Student: The target is a bacterial DUF2294 domain-containing protein, and the binder is a nanobody. Residues are numbered straight along each chain.

Target sequence: MIRPLLHKTKGQIEAEISDALTRFEKEHMGRGPLETKTYILEDMIIVRFRGVLTRSELALAKSDKNARARELIKLVRIELIENGRDELEDKIRSLTRRRVRSLHTDISTATGEKVIIFTLDRPIEFD

Starting nanobody, the first reference: EVQLVESGGGVVQPGGSLRLSCVASRITSRLKIIAWYRQTPGNQRDWLATILISGAQFYADSVKGRFTVSRDNAKNTVYLQMNSLRPEDTALYYCRDWVYDYWGQGTLVTVSS

Computed backbone of the complex, before any changes:
Amino acid sequence: MIRPLLHKTKGQIEAEISDALTRFEKEHMGRGPLETKTYILEDMIIVRFRGVLTRSELALAKSDKNARARELIKLVRIELIENGRDELEDKIRSLTRRRVRSLHTDISTATGEKVIIFTLDRPIEFD
Amino acid sequence: EVQLVESGGGVVQPGGSLRLSCVASRITSRLKIIAWYRQTPGNQRDWLATILISGAQFYADSVKGRFTVSRDNAKNTVYLQMNSLRPEDTALYYCRDWVYDYWGQGTLVTVSS
């Protein structure tokens, strides 16, 4: 069996994932992150974002009711991920030829940093 | 171009009720996460309530217990039920798409005796 003709390095796939998730953030979260970095670790993909809070979210997080504001921001982000989950998983499958087994995410409302971790059905192989 | 359209404002006496509606200007635009704000002259818009796609509801303390946000997905409409209205609730009321920052032009609520 001949392997695919288009060989890609780990760094190339990481960059493609970063670009795809940056577009997903712009389209689904209303604002693109300042930076997106992707790390592939065997059967895991770790995507880190910086600068993900919108102006409205920053204003709300500074309100006198900070604990409830932070809860709302986190729940909005979780719901938006779940609403776009099929698109995200399809993109990961397209880029890695692996199915997503689980997805984990959280955001720091203090720093505006966000993490998405995908676990896969098997490790990504690079030639 | 997608716009939000508020309706249901009017003049009401203190203690009265009004229900505001929020719809998209385009029939194909589905409402997702919608927030209600209000604005008095010379002030920034104040957040009042947010309803998630799931129907989960969040309120500012100033309106909790008096205002209820709800959605009817079949009609693609979000509502703000305002009860026990006070003169301080007099404002221009806006709905806003949380994600894409689409706003309406607002609907005026006046609470006066």
């Amino acid at each position: 069996m001949i392997r695919p003709l288009l060989h890609k390095t780990k760094g190339q796939i990481e960059a493609e994932i970063s670009d795809a998730l940056t577009r997903f953030e712009k389209e689904h979260m209303g604002r693109g992150p300042l930076e997106t970095k992707t790390y592939i670790l065997e059967d895991m993909i770790i995507v880190r974002f910086r600068g993900v809070l919108t102006r409205s979210e920053l204003a709300l997080a500074k309100s006198d009711k900070n604990a409830r504001a932070r809860e709302l921001i986190k729940l909005v982000r979780i719901e938006l991920i779940e609403n776009g989950r099929d698109e995200l998983e399809d993109k990961i499958r397209s880029l890695t030829r692996r199915r997503v087994r689980s997805l984990h995410t959280d955001i720091s409302t203090a720093t505006g940093e966000k993490v998405i971790i995908f676990t896969l059905d098997r490790p990504i192989e690079f030639d | 171009e997608v716009q939000l359209v508020e309706s249901g404002g009017g003049v009401v006496q203190p203690g009265g009720s009004l229900r505001l509606s929020c719809v998209a200007s385009r029939i194909t635009s589905r409402l997702k996460i919608i927030a209600w704000y209000r604005q008095t002259p010379g002030n920034q818009r104040d957040w009042l309530a947010t309803i998630l796609i799931s129907g989960a509801q969040f309120y500012a303390d100033s309106v909790k217990g008096r205002f209820t946000v709800s959605r009817d997905n079949a009609k693609n409409t979000v509502y703000l039920q305002m009860n026990s209205l006070r003169p301080e609730d007099t404002a221009l009321y806006y709905c806003r798409d949380w994600v894409y920052d689409y706003w309406g032009q607002g609907t005026l609520v006046t609470v006066s005796s």

Every gain, loss or neutral result discussed here is a computed estimate, as are the structures; none is a measurement.

The first design carries S54->Q, in the nanobody's CDR2. How does it compare with the starting reference?

Tutor: It is predicted to diminish binding by a large margin, so the reference stays. In the reference, S54 hydrogen-bonds to the target's E79 through both its backbone and its side chain. With Q54 the model finds no dependable placement against the target. Glutamine is also polar but longer, so a likely reason is that this spot has little room for the extra length.

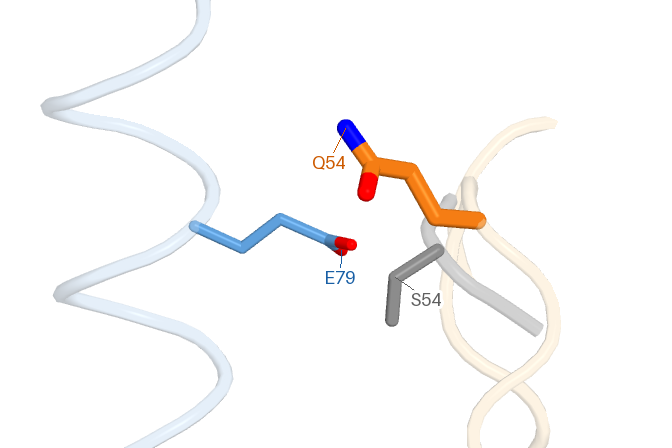
S54->Q in close-up, with the old side chain in gray, the new one in orange and the target's E79 in blue. Dashes in these pictures mark polar contacts in a single prediction; a bond that most other predictions lack is treated as absent in the text.

Student: Next is I33->V in CDR1, on the same reference. That only trims a greasy side chain.

Tutor: The predicted effect is strongly negative, and the reference is kept. I33 packs against V76 and L80 of the target, while V33 keeps only V76. The whole pose also shifts, and the binder's W98 loses its hydrogen bond and its packing with the target's E57. The smaller side chain may fill the contact less well here, though the shift makes it hard to pin the loss on one residue.

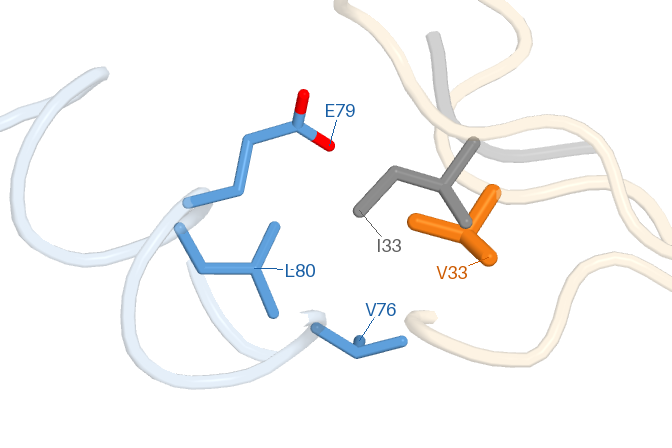
I33->V in close-up, with the target's V76, E79 and L80.

Student: What about F58->L, in CDR2?

Tutor: Binding is predicted to be essentially unchanged, so the reference remains in place. Both F58 and L58 pack on the target's L72 and L75. The patch is greasy, and it seems to accept a hydrophobic side chain whether or not it is aromatic.

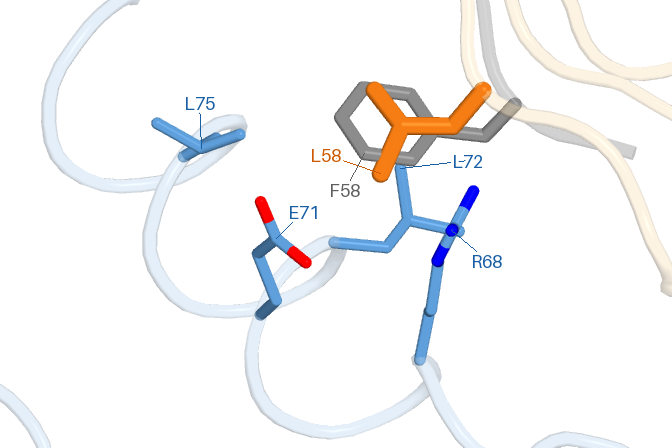
F58->L in close-up, with the target's R68, E71, L72 and L75.

Student: Then V99->K, which puts a positive charge into CDR3.

Tutor: By the model, this design is far less likely to bind, and it is not carried forward. V99 sits against the target's M29 and L80, both hydrophobic. K99 gets no reliable position in the prediction. The probable problem is a charged side chain where the surroundings are greasy.

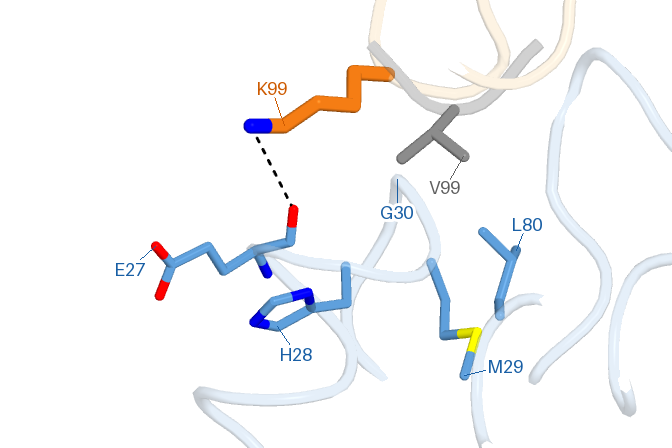
V99->K in close-up, with the target's E27, H28, M29, G30 and L80.

Student: And W98->N, right beside it in CDR3?

Tutor: A large predicted loss; the reference does not change. W98 hydrogen-bonds to the target's E57 and also packs across E57, L60, L72 and V76. For N98 the model offers no trustworthy pose. Asparagine is polar, but it is much smaller and not aromatic, so it probably cannot replace that broad hydrophobic contact.

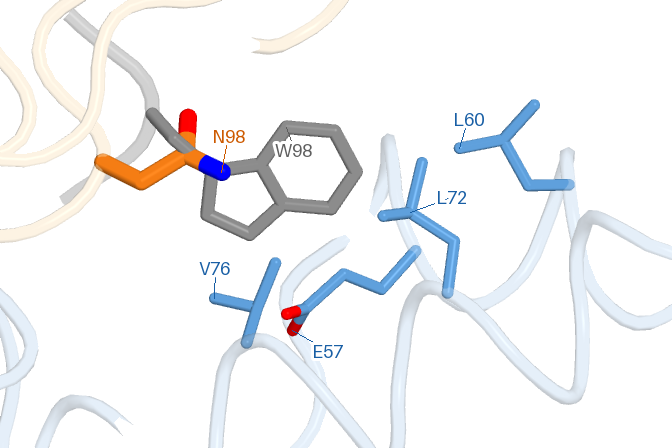
W98->N in close-up, with the target's E57, L60, L72 and V76.

Student: Back to position 99, this time with V99->W. Tryptophan is at least hydrophobic.

Tutor: Even so, binding is predicted to drop sharply, and the reference holds. The valine's contacts with M29 and L80 of the target are not replaced by any arrangement the model trusts. Since tryptophan suits greasy neighbors, its bulk is the likelier obstacle.

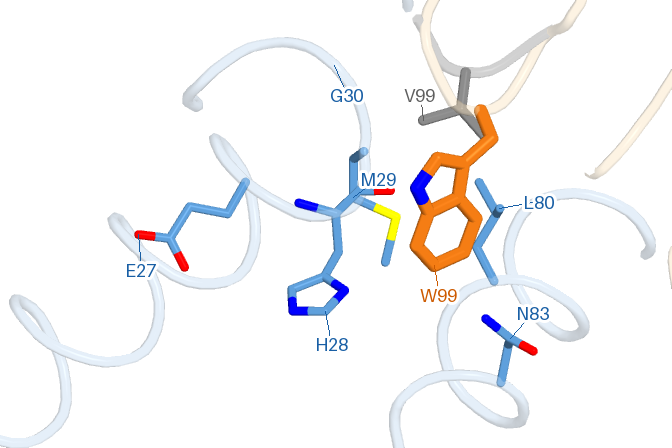
V99->W in close-up, with the target's E27, H28, M29, G30, L80 and N83.

Student: Position 33 comes up again as well, with I33->L.

Tutor: This mutation too brings a large predicted loss, and the reference stays. The isoleucine's packing on the target's V76 and L80 gives way to an uncertain pose. Leucine is as hydrophobic and about as large, so greasiness alone doesn't account for the result. The different branching of the side chain may matter, but the contacts don't settle it.

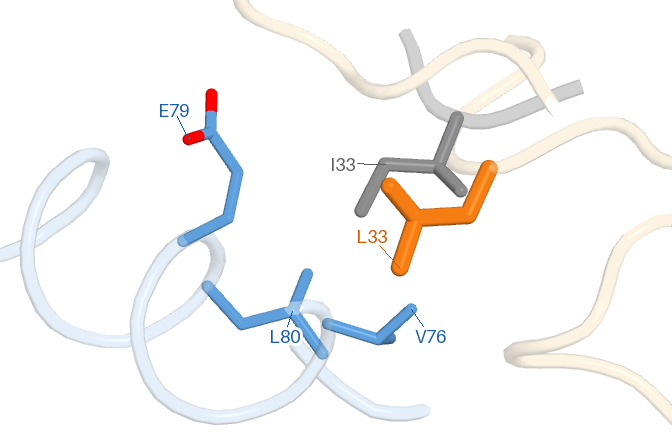
I33->L in close-up, with the target's V76, E79 and L80.

Student: How does I53->H in CDR2 do?

Tutor: The model rates it less likely to bind, a clear loss though not among the most severe, and the reference is retained. I53 makes a backbone hydrogen bond to the target's E79 and packs on that residue too. H53 has no lasting contact with the target, and the binder moves to a different pose. Swapping a greasy side chain for a more polar one may weaken the hold here.

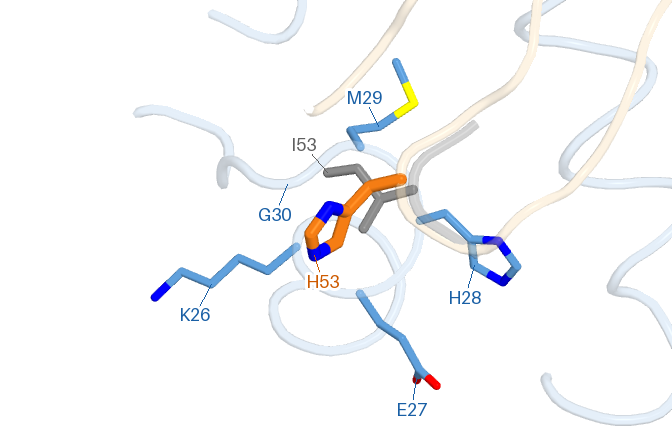
I53->H in close-up, the old binder laid onto the new pose, with the target's K26, E27, H28, M29 and G30.

Student: Next is K32->R in CDR1, one positive side chain for another.

Tutor: This one is predicted to boost binding, and it becomes the new reference. The contacts explain little of it: K32 only grazes the target's N83, and R32 makes similarly light contact with H28 and L80. The positive charge is kept, but the source of the gain stays open.

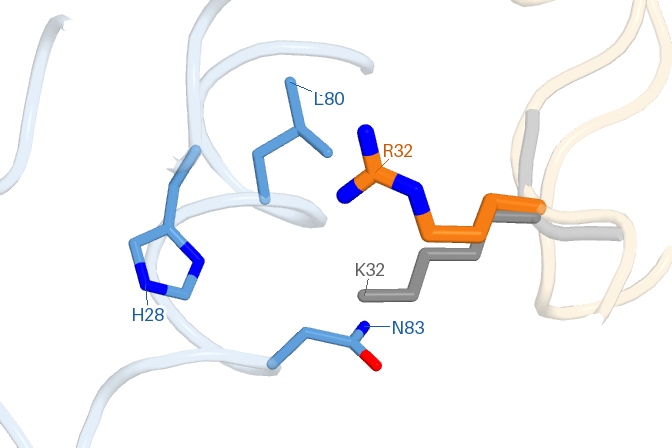
K32->R in close-up, with the target's H28, L80 and N83.

Student: With R32 now in the reference, D101->E follows in CDR3. The charge is the same and the side chain slightly longer.

Tutor: A predicted gain, so the reference now carries both R32 and E101. D101 forms a salt bridge with the target's R55. E101 instead hydrogen-bonds to S56, reaching both its backbone and its side chain, and the binder's W98 adds packing on the target's I73. The extra length plausibly lets the acid reach S56.

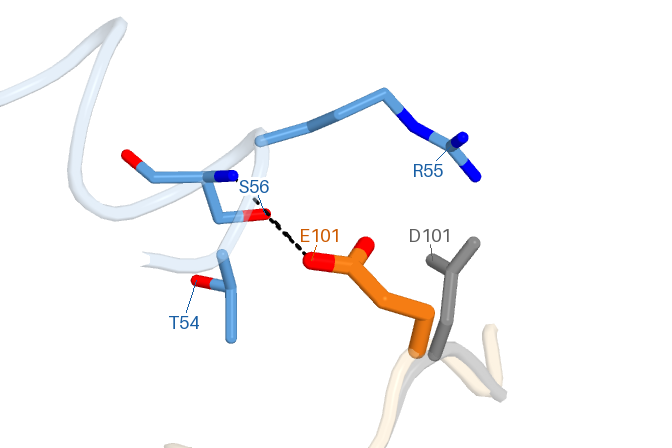
D101->E in close-up, with the target's T54, R55 and S56.

Student: The next design has two mutations, F58->Y in CDR2 and R96->K in CDR3.

Tutor: Together they leave predicted binding about level, so the reference is not replaced. Y58 packs on the target's L72 and L75 just as F58 does. R96 hydrogen-bonds to the target's S56, whereas K96 only brushes it. Elsewhere, E101 gains contacts with the target's T54, while I33 loses its packing on E79. These small changes may offset one another, but the pair can't show what either mutation does alone.

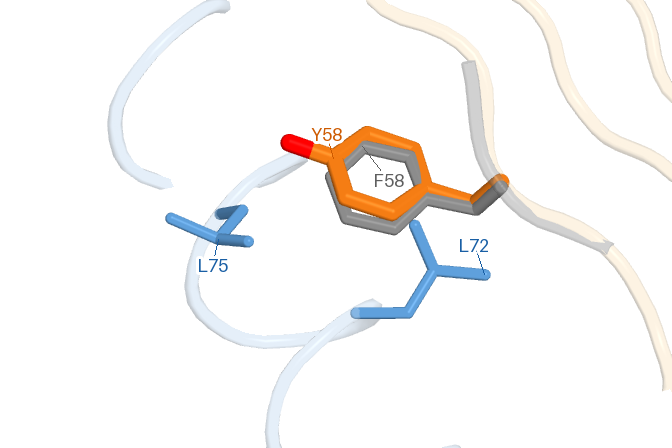
F58->Y in close-up, with the target's L72 and L75.

Student: Another pair: I53->K in CDR2 with E101->Y in CDR3.

Tutor: The predicted effect is strongly negative, and the reference stands. K53 keeps the backbone hydrogen bond to the target's E79 but loses the isoleucine's packing on E79 and N83. Y101 has slight contact with R55 in place of the glutamate's hydrogen bonds to S56. The side chains of R32 and Y100 also lose their hydrogen bonds to the target's backbone, at H28 and E27. Lost contacts at both sites fit the result, but the blame can't be divided between them.

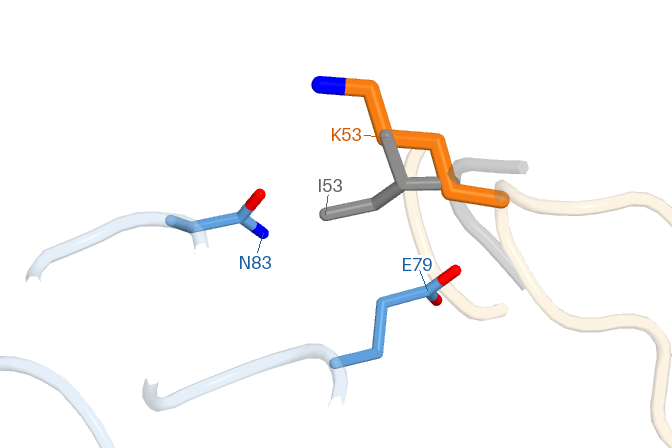
I53->K in close-up, with the target's E79 and N83.

Student: W98->R puts a long, charged side chain in CDR3.

Tutor: Binding is predicted to fall by a large margin, leaving the reference as it is. W98 now touches E57, L60, L72, I73 and V76 of the target, and the model can't place R98 with any certainty. Arginine has length, but it is charged and lacks the tryptophan's wide aromatic surface, which probably counts against it among so many greasy residues.

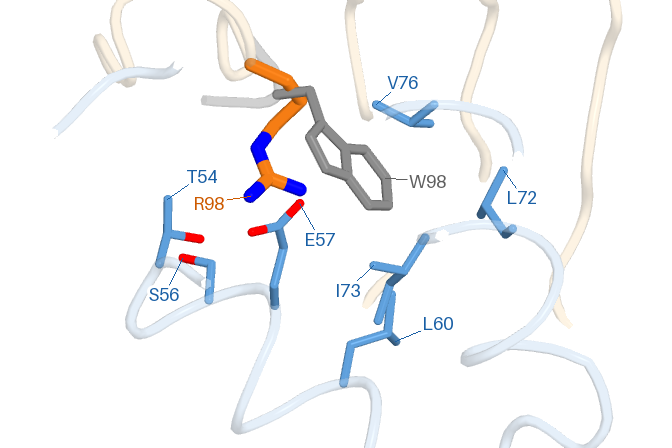
W98->R in close-up, the variant laid onto the earlier design's pose, with the target's T54, S56, E57, L60, L72, I73 and V76.

Student: What does R32->Y do in CDR1?

Tutor: It makes the design far less likely to bind, by the model, so R32 stays in the reference. In that reference, the arginine's side chain hydrogen-bonds to the backbone of the target's H28. Y32 comes without a pose worth relying on. Tyrosine is polar but has no positive charge, which may be part of the loss.

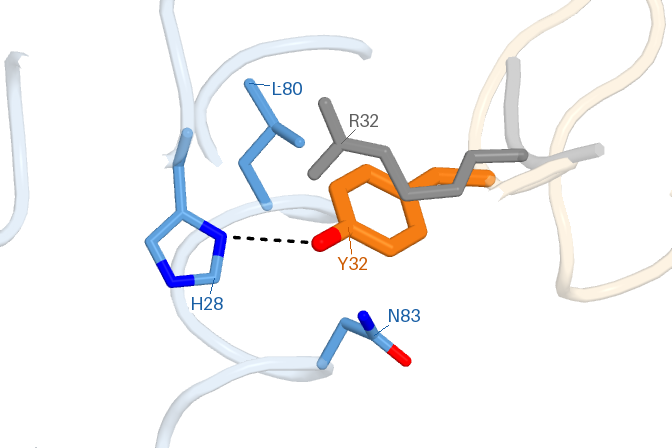
R32->Y in close-up, with the target's H28, L80 and N83.

Student: Now a pair in CDR1: S29->D together with I33->V. The second has appeared before, on the starting design.

Tutor: This time the design is predicted to bind better, and both mutations enter the reference. Neither S29 nor D29 has a lasting contact with the target. V33 keeps the packing on V76 and L80 but gives up E79, while R32 gains packing on L80. V33 may be tolerated here because it holds both greasy contacts, unlike before. Whether D29, or the R32 and E101 already present, makes the difference can't be told from this pair.

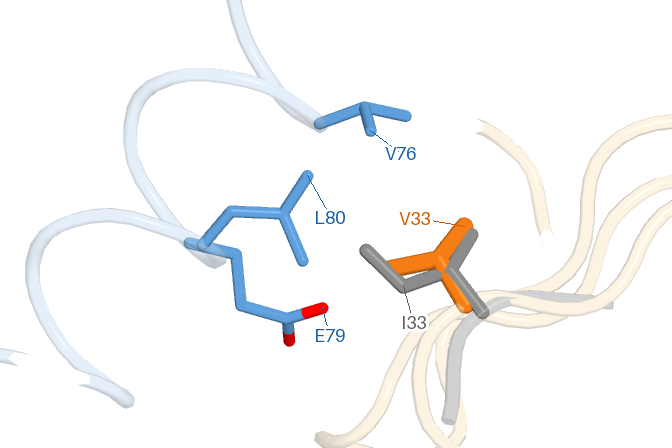
I33->V in close-up, with the target's V76, E79 and L80.

Student: Last, R32->V, on that updated reference.

Tutor: A clear predicted loss, so the reference is unchanged. R32 has its side-chain hydrogen bond to the backbone of H28 and packs on L80 of the target; V32 only skims L80 and N83. Y100 also loses its hydrogen bond to the backbone of the target's E27. Valine can't form the arginine's hydrogen bond, which is a likely part of the loss.

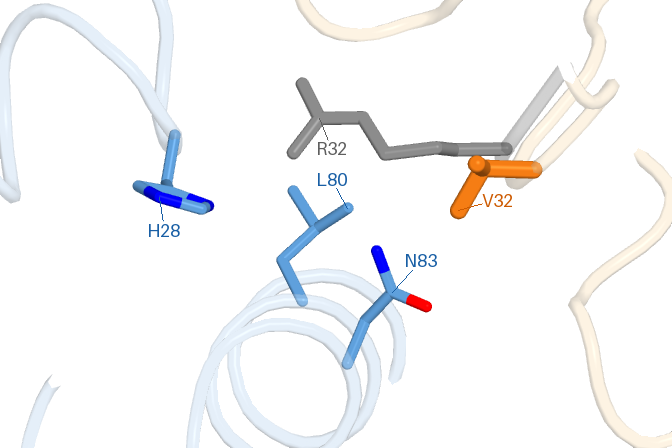
R32->V in close-up, with the target's H28, L80 and N83.

Student: So which design finishes as the best?

Tutor: The one with S29->D, K32->R, I33->V and D101->E. It is predicted to bind far better than the starting nanobody, and its modelled interface is a confident one.

Final sequence: EVQLVESGGGVVQPGGSLRLSCVASRITDRLRVIAWYRQTPGNQRDWLATILISGAQFYADSVKGRFTVSRDNAKNTVYLQMNSLRPEDTALYYCRDWVYEYWGQGTLVTVSS

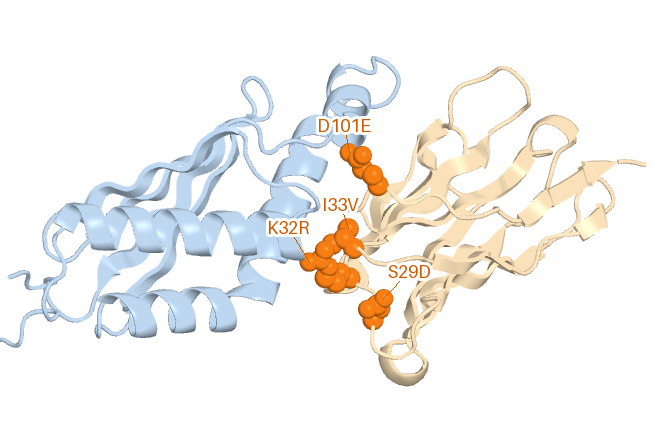
The whole final complex, target in pale blue and binder in pale orange, with the side chains that differ from the start shown as orange spheres.

Student: What does this target want from a binder, then?

Tutor: The predictions favor a greasy center with polar contacts around it. W98 is the broadest contact, lying over the target's E57, L60, L72, I73 and V76; keep it a tryptophan, since both asparagine and arginine are predicted to fail there. V99 should stay small and hydrophobic, because a charged lysine and a bulky tryptophan both do badly.

At 33, a branched greasy side chain is favored, but the choice depends on context: valine loses in the starting design and is accepted later alongside D29, while leucine fares poorly. Position 58 is more forgiving. Leucine matches phenylalanine there, and tyrosine appears tolerated, though it was seen only together with R96->K.

Around that center, S54 should remain short and polar to hold the target's E79. I53 is best left greasy: histidine is predicted to hurt, and lysine appears only in a losing pair. Arginine is the best choice seen at 32, ahead of lysine, tyrosine and valine. At 101, glutamate is favored over aspartate, with tyrosine doubtful because it shared that same losing pair.

What to avoid, then, is charge or excess bulk at 99, any loss of the broad aromatic at 98, and a longer side chain at 54. W47, T50, L52 and Y100 also touch the target in the final model, but no mutation tests them, so their importance remains open.